A binder at this site on N-(5'-phosphoribosyl)anthranilate isomerase from Trichodesmium erythraeum had to satisfy several kinds of chemistry at once. The surface combined nonpolar side chains on helices, charged groups on strands, and loops with exposed backbone.

Every structure and outcome here reflects a computational model's reading of the interface, with nothing measured at the bench.

Target sequence: MRIKICGITKLDQGQAIAEIGATALGFICVPKSPRYITPENIKNIIQKLPINIDKIGVFVNPKIDLLSEIITNTQLNGIQLHGDESPEFCNQLRHSIPNNIEIIKALRIKSPQDLKKANIYENYIDTLLLDAYHPEKLGGTGKTLDWKIIEEFHPTSPWLLAGGLTPENVTKAIQKFILVSQTQIESNHKFNHNFCGIDLSSGVETAPGDKNLVKVRKLFSSLATLTMKK

Starting minibinder, 66 residues: MTPQEKRRLRFVARGWARSPIFRANYEELAGMSPEELADLSEEQKAFFAYLQREQAIVEAALRELP

Structure prediction before any mutation:
Amino acid sequence: MRIKICGITKLDQGQAIAEIGATALGFICVPKSPRYITPENIKNIIQKLPINIDKIGVFVNPKIDLLSEIITNTQLNGIQLHGDESPEFCNQLRHSIPNNIEIIKALRIKSPQDLKKANIYENYIDTLLLDAYHPEKLGGTGKTLDWKIIEEFHPTSPWLLAGGLTPENVTKAIQKFILVSQTQIESNHKFNHNFCGIDLSSGVETAPGDKNLVKVRKLFSSLATLTMKK
Amino acid sequence: MTPQEKRRLRFVARGWARSPIFRANYEELAGMSPEELADLSEEQKAFFAYLQREQAIVEAALRELP
Repeated sequence: MRIKICGITKLDQGQAIAEIGATALGFICVPKSPRYITPENIKNIIQKLPINIDKIGVFVNPKIDLLSEIITNTQLNGIQLHGDESPEFCNQLRHSIPNNIEIIKALRIKSPQDLKKANIYENYIDTLLLDAYHPEKLGGTGKTLDWKIIEEFHPTSPWLLAGGLTPENVTKAIQKFILVSQTQIESNHKFNHNFCGIDLSSGVETAPGDKNLVKVRKLFSSLATLTMKK
Repeated sequence: MTPQEKRRLRFVARGWARSPIFRANYEELAGMSPEELADLSEEQKAFFAYLQREQAIVEAALRELP
């Protein structure tokens, strides 16, 4: 299962989170983000990380030439597209970068129609990231994840659950989507549900771009309970 | 195997190799007796089936990679 921690800005935190057991780290190369990190600083951090952790750059509506340059100058092995990038953009990107670079398309899921759009990316990307966070739907009562829409999702692509995940809710999310995956395989052999992991950012922070290692350790303690009888 | 399938196999294999939780969960469940396995909840049975699928993917990757 993939365990991705996004919004890394500090070398010591990136190293500690890798040692704790994250399988992927995200670097937000979006200047308007409070978690922004420059390509130069991404390179400096990545050079001191374990070789076998996934190192994913996050971009919003980037230029392909800029992405190609950043990939060449860094040791990023994945690109996450978190804007309005079309399937055609994803296809052009696939042909402009090395074949071993992962392309992740992030989608904000507000309705079943957003999930239908996810399938049009299937042949142009490697992984979907489904952001289930809906602050507008909360009616001023707080922040709640709406997984009901995603529970009916049946992509052919591997996908990650994102949006408002915390050490307190992560095991329930995993259990739900693993159970839904198993039920779909048993009821329909032609249909494959490819839930493959989770993405956390704000749920393990003290502030934007400042990870809380106590919360990260709590996340992994919560994940350890998935095999416990009770 | 397509270039896309090879990329997907690599990130599953990295997740398997890196995550102590992923390995610990599989080893614990795989070490259970038939009686212990029968006593699992539906959530635990589904999680075991998921980990068995992940292991099969890793084994396929090891056959395809030198």

Along the binder's first helix, R7 and R14 formed salt bridges with target D126 and D54, respectively. Its second and fourth helices lay against a largely nonpolar region that included target M1, I178, A224 and L226. Each candidate was built from, and compared with, the working design, meaning the best sequence so far.

With S19T and F47V, the candidate was expected to bind about as well as the start. In the fourth helix, valine gave up phenylalanine's packing against target I178 and L226 and met T227 instead. Binder loop residue 19 still only grazed the target. New contacts elsewhere may have offset the lost ring, and neither mutation was kept.

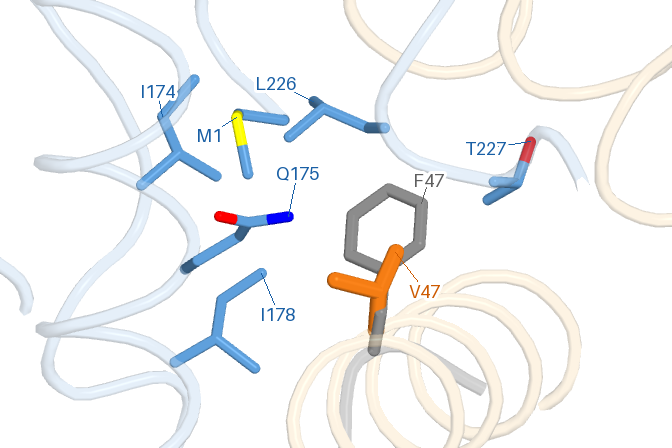
F47V is shown near target I178, L226 and T227, with the old side chain gray, the new one orange and target residues blue. In every panel, a dashed line is a polar contact in that particular model; only those that persist from model to model count as bonds in the text.

R7D with Q44D was expected to make a far weaker binder. Arginine had paired with target D126 and hydrogen-bonded to N99, whereas aspartate scarcely reached N99. Binder D44, in the fourth helix, preserved the bond to the backbone of target M228. Charge reversal near an acidic partner thus seemed the likelier cause, although it was not tested alone.

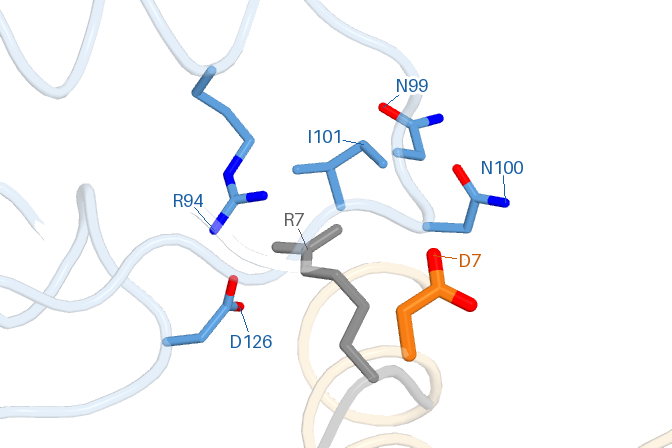
R7D is shown with target R94, N99, N100 and D126.

P3Q and R7H left predicted binding essentially unchanged. Histidine lacked the salt bridge but lay against target D126 and hydrogen-bonded to the backbone of N99 and I101. Binder Q3 also bonded to the backbone of target N99, a residue proline had only brushed. These bonds plausibly made up for the missing ion pair. The starting sequence remained the working design.

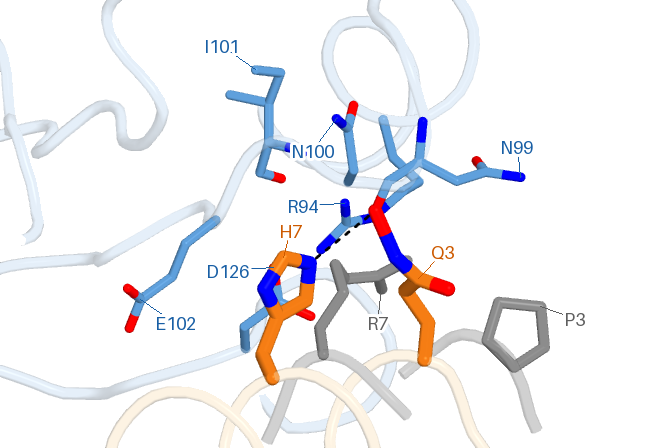
R7H and P3Q appear beside target N99, I101, E102 and D126.

The candidate carrying Q4H and F47V was expected to be a weaker binder, though with some doubt. In the first helix, histidine maintained glutamine's bonds to the backbone of target E122 and I125. Valine made only glancing contact with target I178, L226 and T227, so poorer nonpolar packing may have contributed.

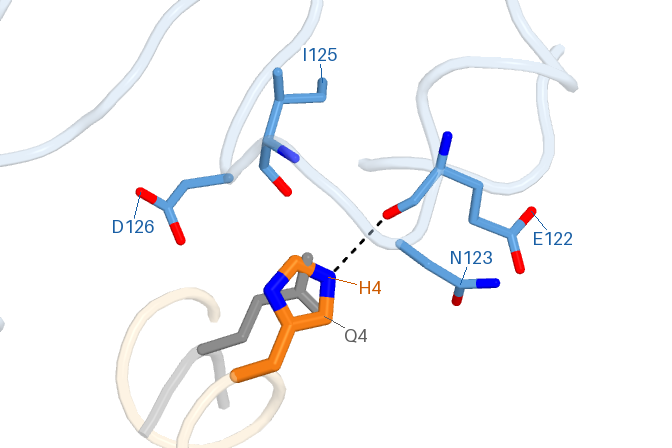
Q4H is shown with target E122, N123, I125 and D126.

Combining I21V with E42K gave what was expected to be a far stronger binder. In the second helix, isoleucine had rested on target A224, while the shorter valine also engaged F220 and L223, perhaps by letting the helix seat more closely. In the fourth helix, lysine lay against target L179, which glutamate had hardly reached. Their contributions could not be separated, and both entered the working design.

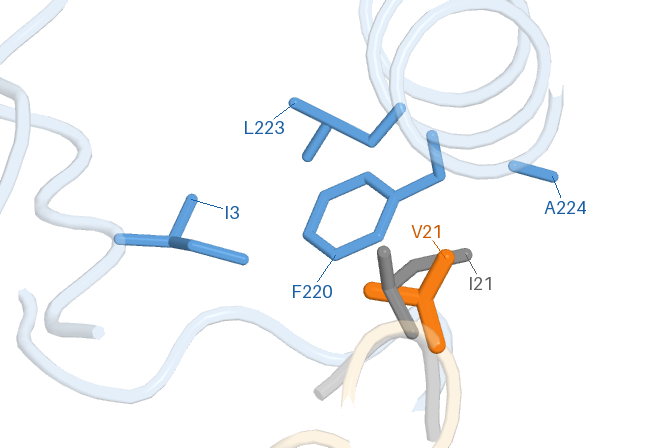
I21V is shown among target I3, F220, L223 and A224.

P20R and E28F, both in the second helix, were expected to yield a stronger binder. Proline had made no lasting contact, but arginine hydrogen-bonded to the backbone of target E19 and I20, a role suited to its long reach and multiple donors. Phenylalanine exchanged glutamate's hydrogen bond to target T227 for packing against the same residue. Both were carried forward.

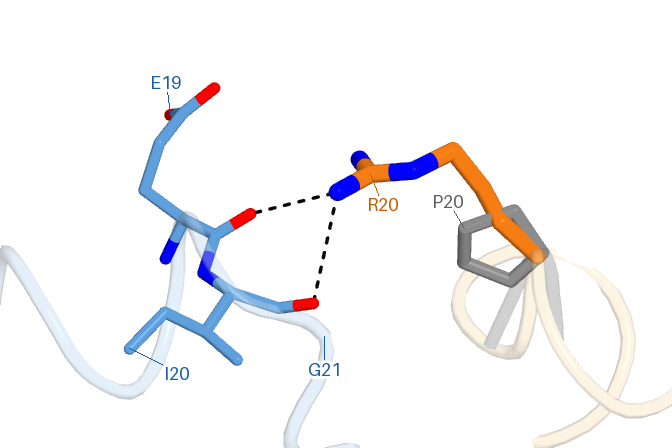
P20R appears next to target E19, I20 and G21.

For R18Y with F22I, the expectation was a slightly weaker binder. Tyrosine in the first helix still lay across target T23, N52 and I53, but lacked arginine's hydrogen bonds to N52 and the backbone of A18 and A22. In the second helix, F22 had spanned target M1, I3 and L223, while isoleucine reached only M1. Either loss could have mattered.

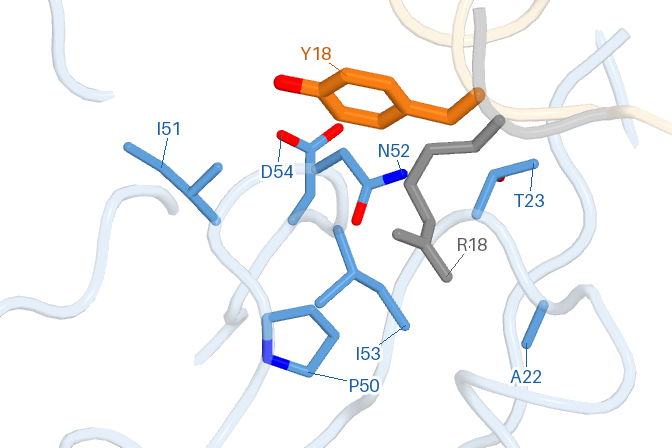
R18Y is shown with target A22, T23, N52, I53 and D54.

The pair R7Y and I57N was expected to produce a far weaker binder. Previously, binder R7 had held the salt bridge to target D126, and I57 in the fourth helix had rested against target F191 and N192. The candidate could not be placed reliably on the target, so no new contacts were available to explain the decline.

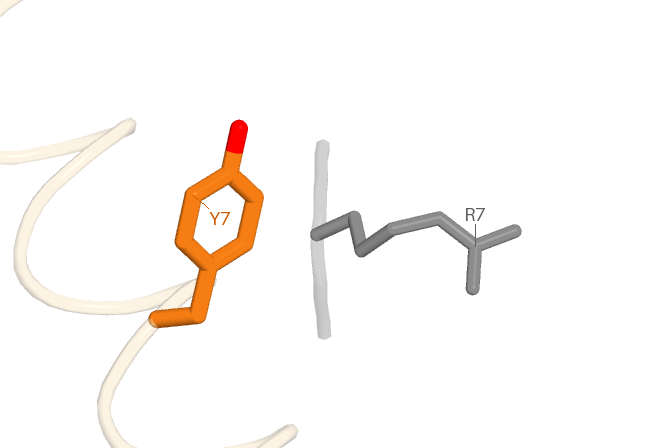
R7Y is shown with the earlier binder overlaid on the new pose and no target residue near enough to draw.

When R18Y was paired with E54I, predicted binding stayed about level. Tyrosine again forfeited arginine's hydrogen bonds. In the fourth helix, isoleucine lost glutamate's bond to the backbone of target M1 but stayed against H193. These bonds therefore looked dispensable, which pointed tentatively to F22I in the earlier slight decline. Neither mutation was adopted.

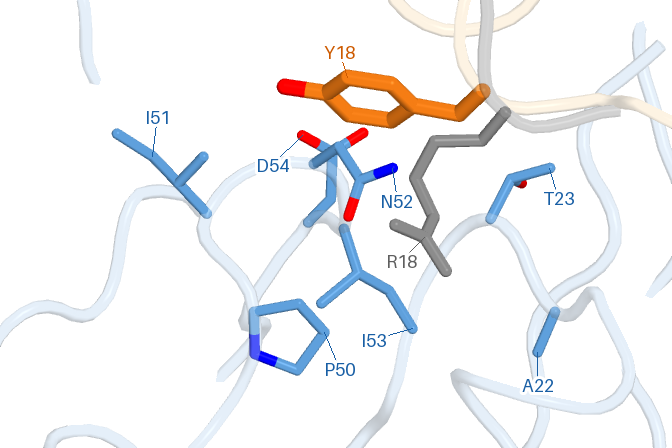
R18Y appears alongside target T23, N52, I53 and D54.

G15A with R53A was expected to be neither a stronger nor a weaker binder. The methyl group added to the first helix met target R2 and T23, where glycine had only skimmed T23. In the fourth helix, alanine gave up arginine's hydrogen bonds to target H189, N192 and H193 and leaned on F191. Gains and losses may have balanced, and the working design was unchanged.

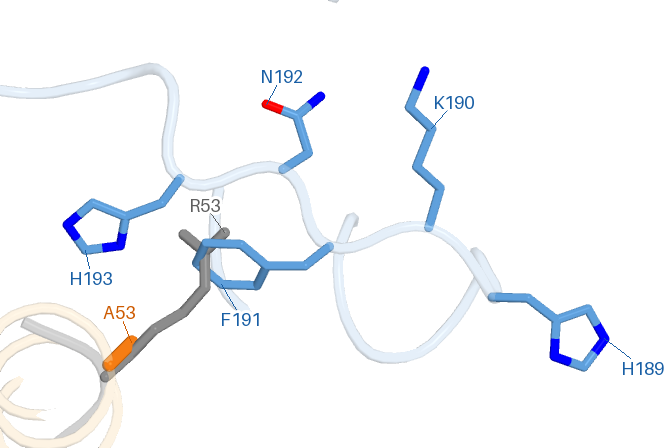
R53A is shown beside target residues H189 through H193.

A46S and R53N, both in the fourth helix, were expected to give a weaker binder. Serine remained against target L179 and Q182, but the hydrogen bond from the binder backbone to Q182 disappeared. Asparagine held target H193 while losing the backbone bonds to H189 and N192. Because alanine had been tolerated at binder position 53, A46S was a plausible but unproven cause.

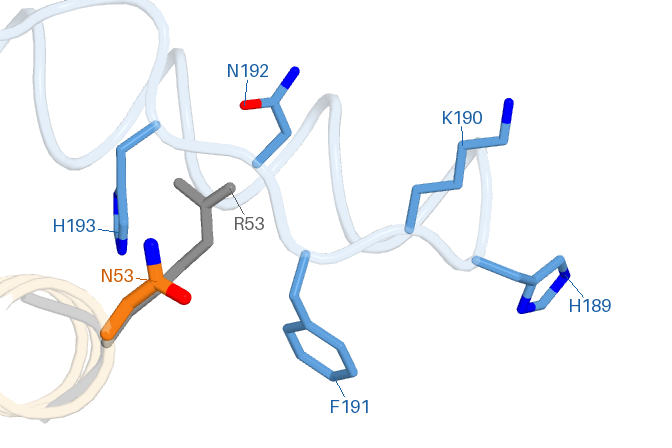
R53N is shown with target H189, F191, N192 and H193.

With P3D and W16F in the first helix, the candidate was expected to be a stronger binder. Aspartate settled against target N99 more fully than proline had. Tryptophan had lacked a consistent target partner, and phenylalanine only grazed target M1. Binder R8 gained bonds to target S157 and the E122 backbone, but these had also appeared in less favorable candidates, so the contacts did not clearly explain the gain. Both mutations joined the working design.

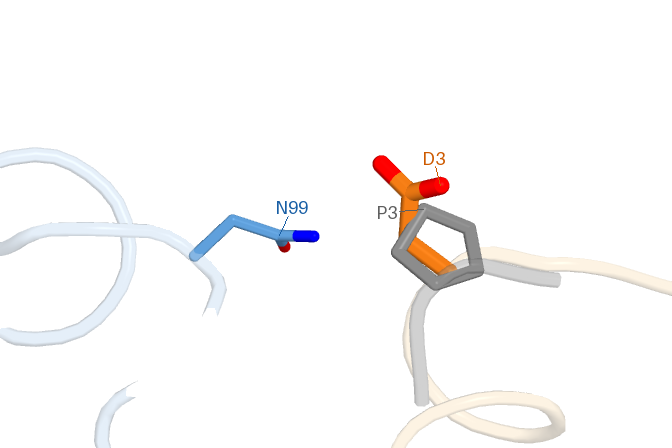
P3D appears next to target N99.

Introducing F11K and R53T was expected to result in a weaker binder. In the first helix, phenylalanine had lain against target E102 and D126. Lysine formed a salt bridge with target E102 but also approached the positive R2, and repulsion or the cost of burying a charge may have outweighed that pairing. Threonine met target F191 and H193, where binder R53 had by then made only marginal contact.

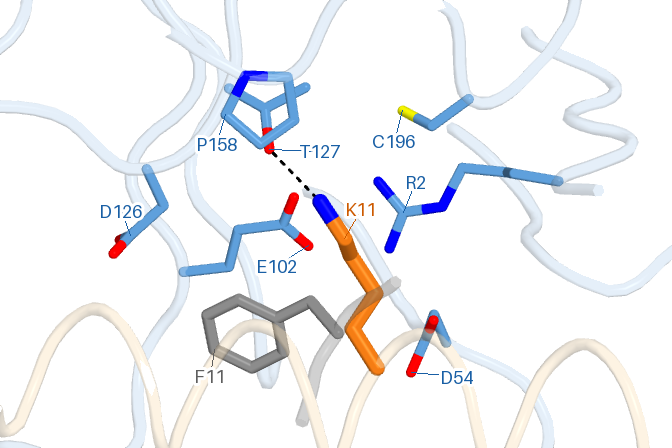
F11K is shown among target R2, E102, D126 and T127.

F11R together with G15D was also expected to be a weaker binder. Arginine traded the ring's contacts for packing against target R2 and C196 and a hydrogen bond to T127. Aspartate, replacing a glycine that made little contact, paired with target R2 but sat near the acidic D54. This patch of mixed charge appeared to accommodate added charges poorly, although neither mutation was isolated.

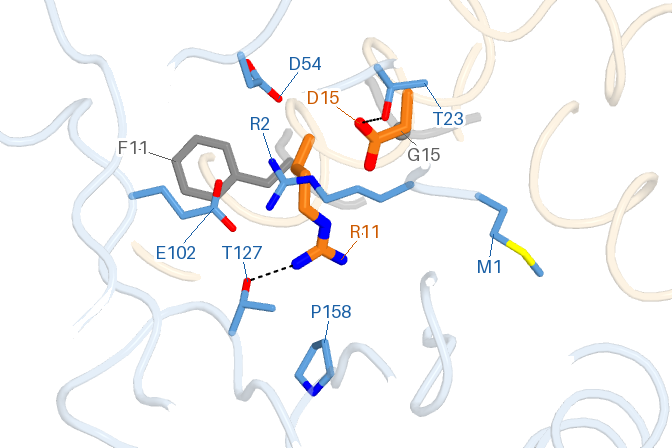
F11R and G15D are shown with target R2, T23, D54, E102 and T127.

Q44S and I57Q made no appreciable difference to predicted binding. Serine bonded to the backbone of target K229 in place of T227 and M228, and glutamine lay against target H193 as isoleucine had. Each replacement seemed to fill a similar role to the original, and neither was retained.

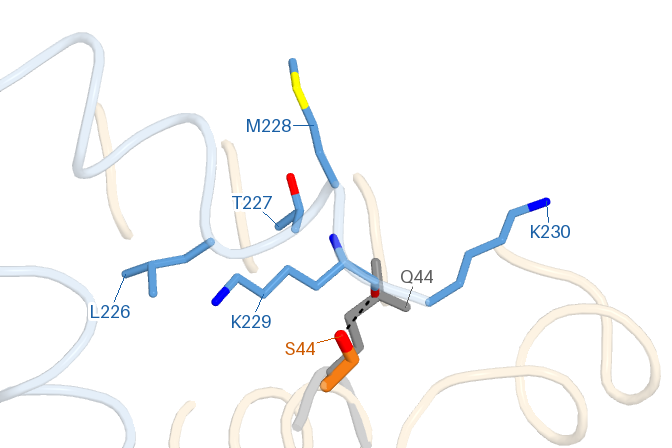
Q44S appears beside target T227, M228, K229 and K230.

The best design overall carried P3D, W16F, P20R, I21V, E28F and E42K. Its interface was modelled with confidence, and it was expected to be a far stronger binder than the start.

Final sequence: MTDQEKRRLRFVARGFARSRVFRANYEFLAGMSPEELADLSKEQKAFFAYLQREQAIVEAALRELP

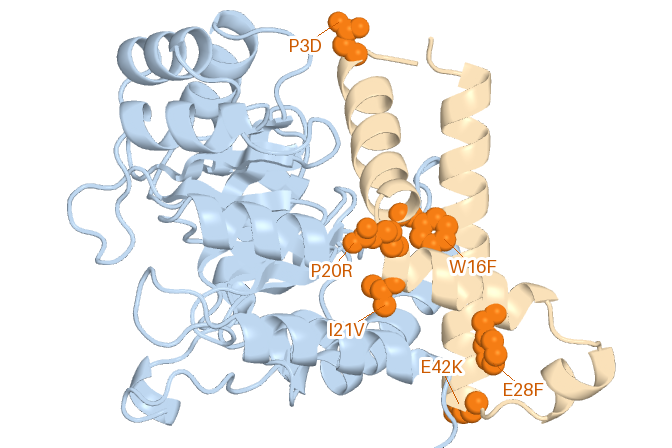
The final complex is shown with the target pale blue, the binder pale orange and side chains that differ from the start as orange spheres.

Taken together, the predictions favored close nonpolar packing bordered by hydrogen bonds to the target backbone. A compact valine at binder position 21 fitted target F220, L223 and A224, while aromatic residues at binder positions 22, 28, 47 and 50 covered target M1, I3, I178, L226 and T227. At the polar margins, binder Q4, R8 and R20 bonded to the target backbone, and position 7 suited a donor near target N99 and D126, either arginine or, alongside Q3, histidine. The favored binder residues arrived in pairs and shared the credit: V21 with K42, R20 with F28, and D3 with F16. Binder positions 18, 44, 47, 53, 54 and 57 each tolerated a replacement in at least one pairing. The predictions disfavored candidates with aspartate or tyrosine at position 7, serine at 46, or a positive residue in place of the ring at 11, even when a new salt bridge formed.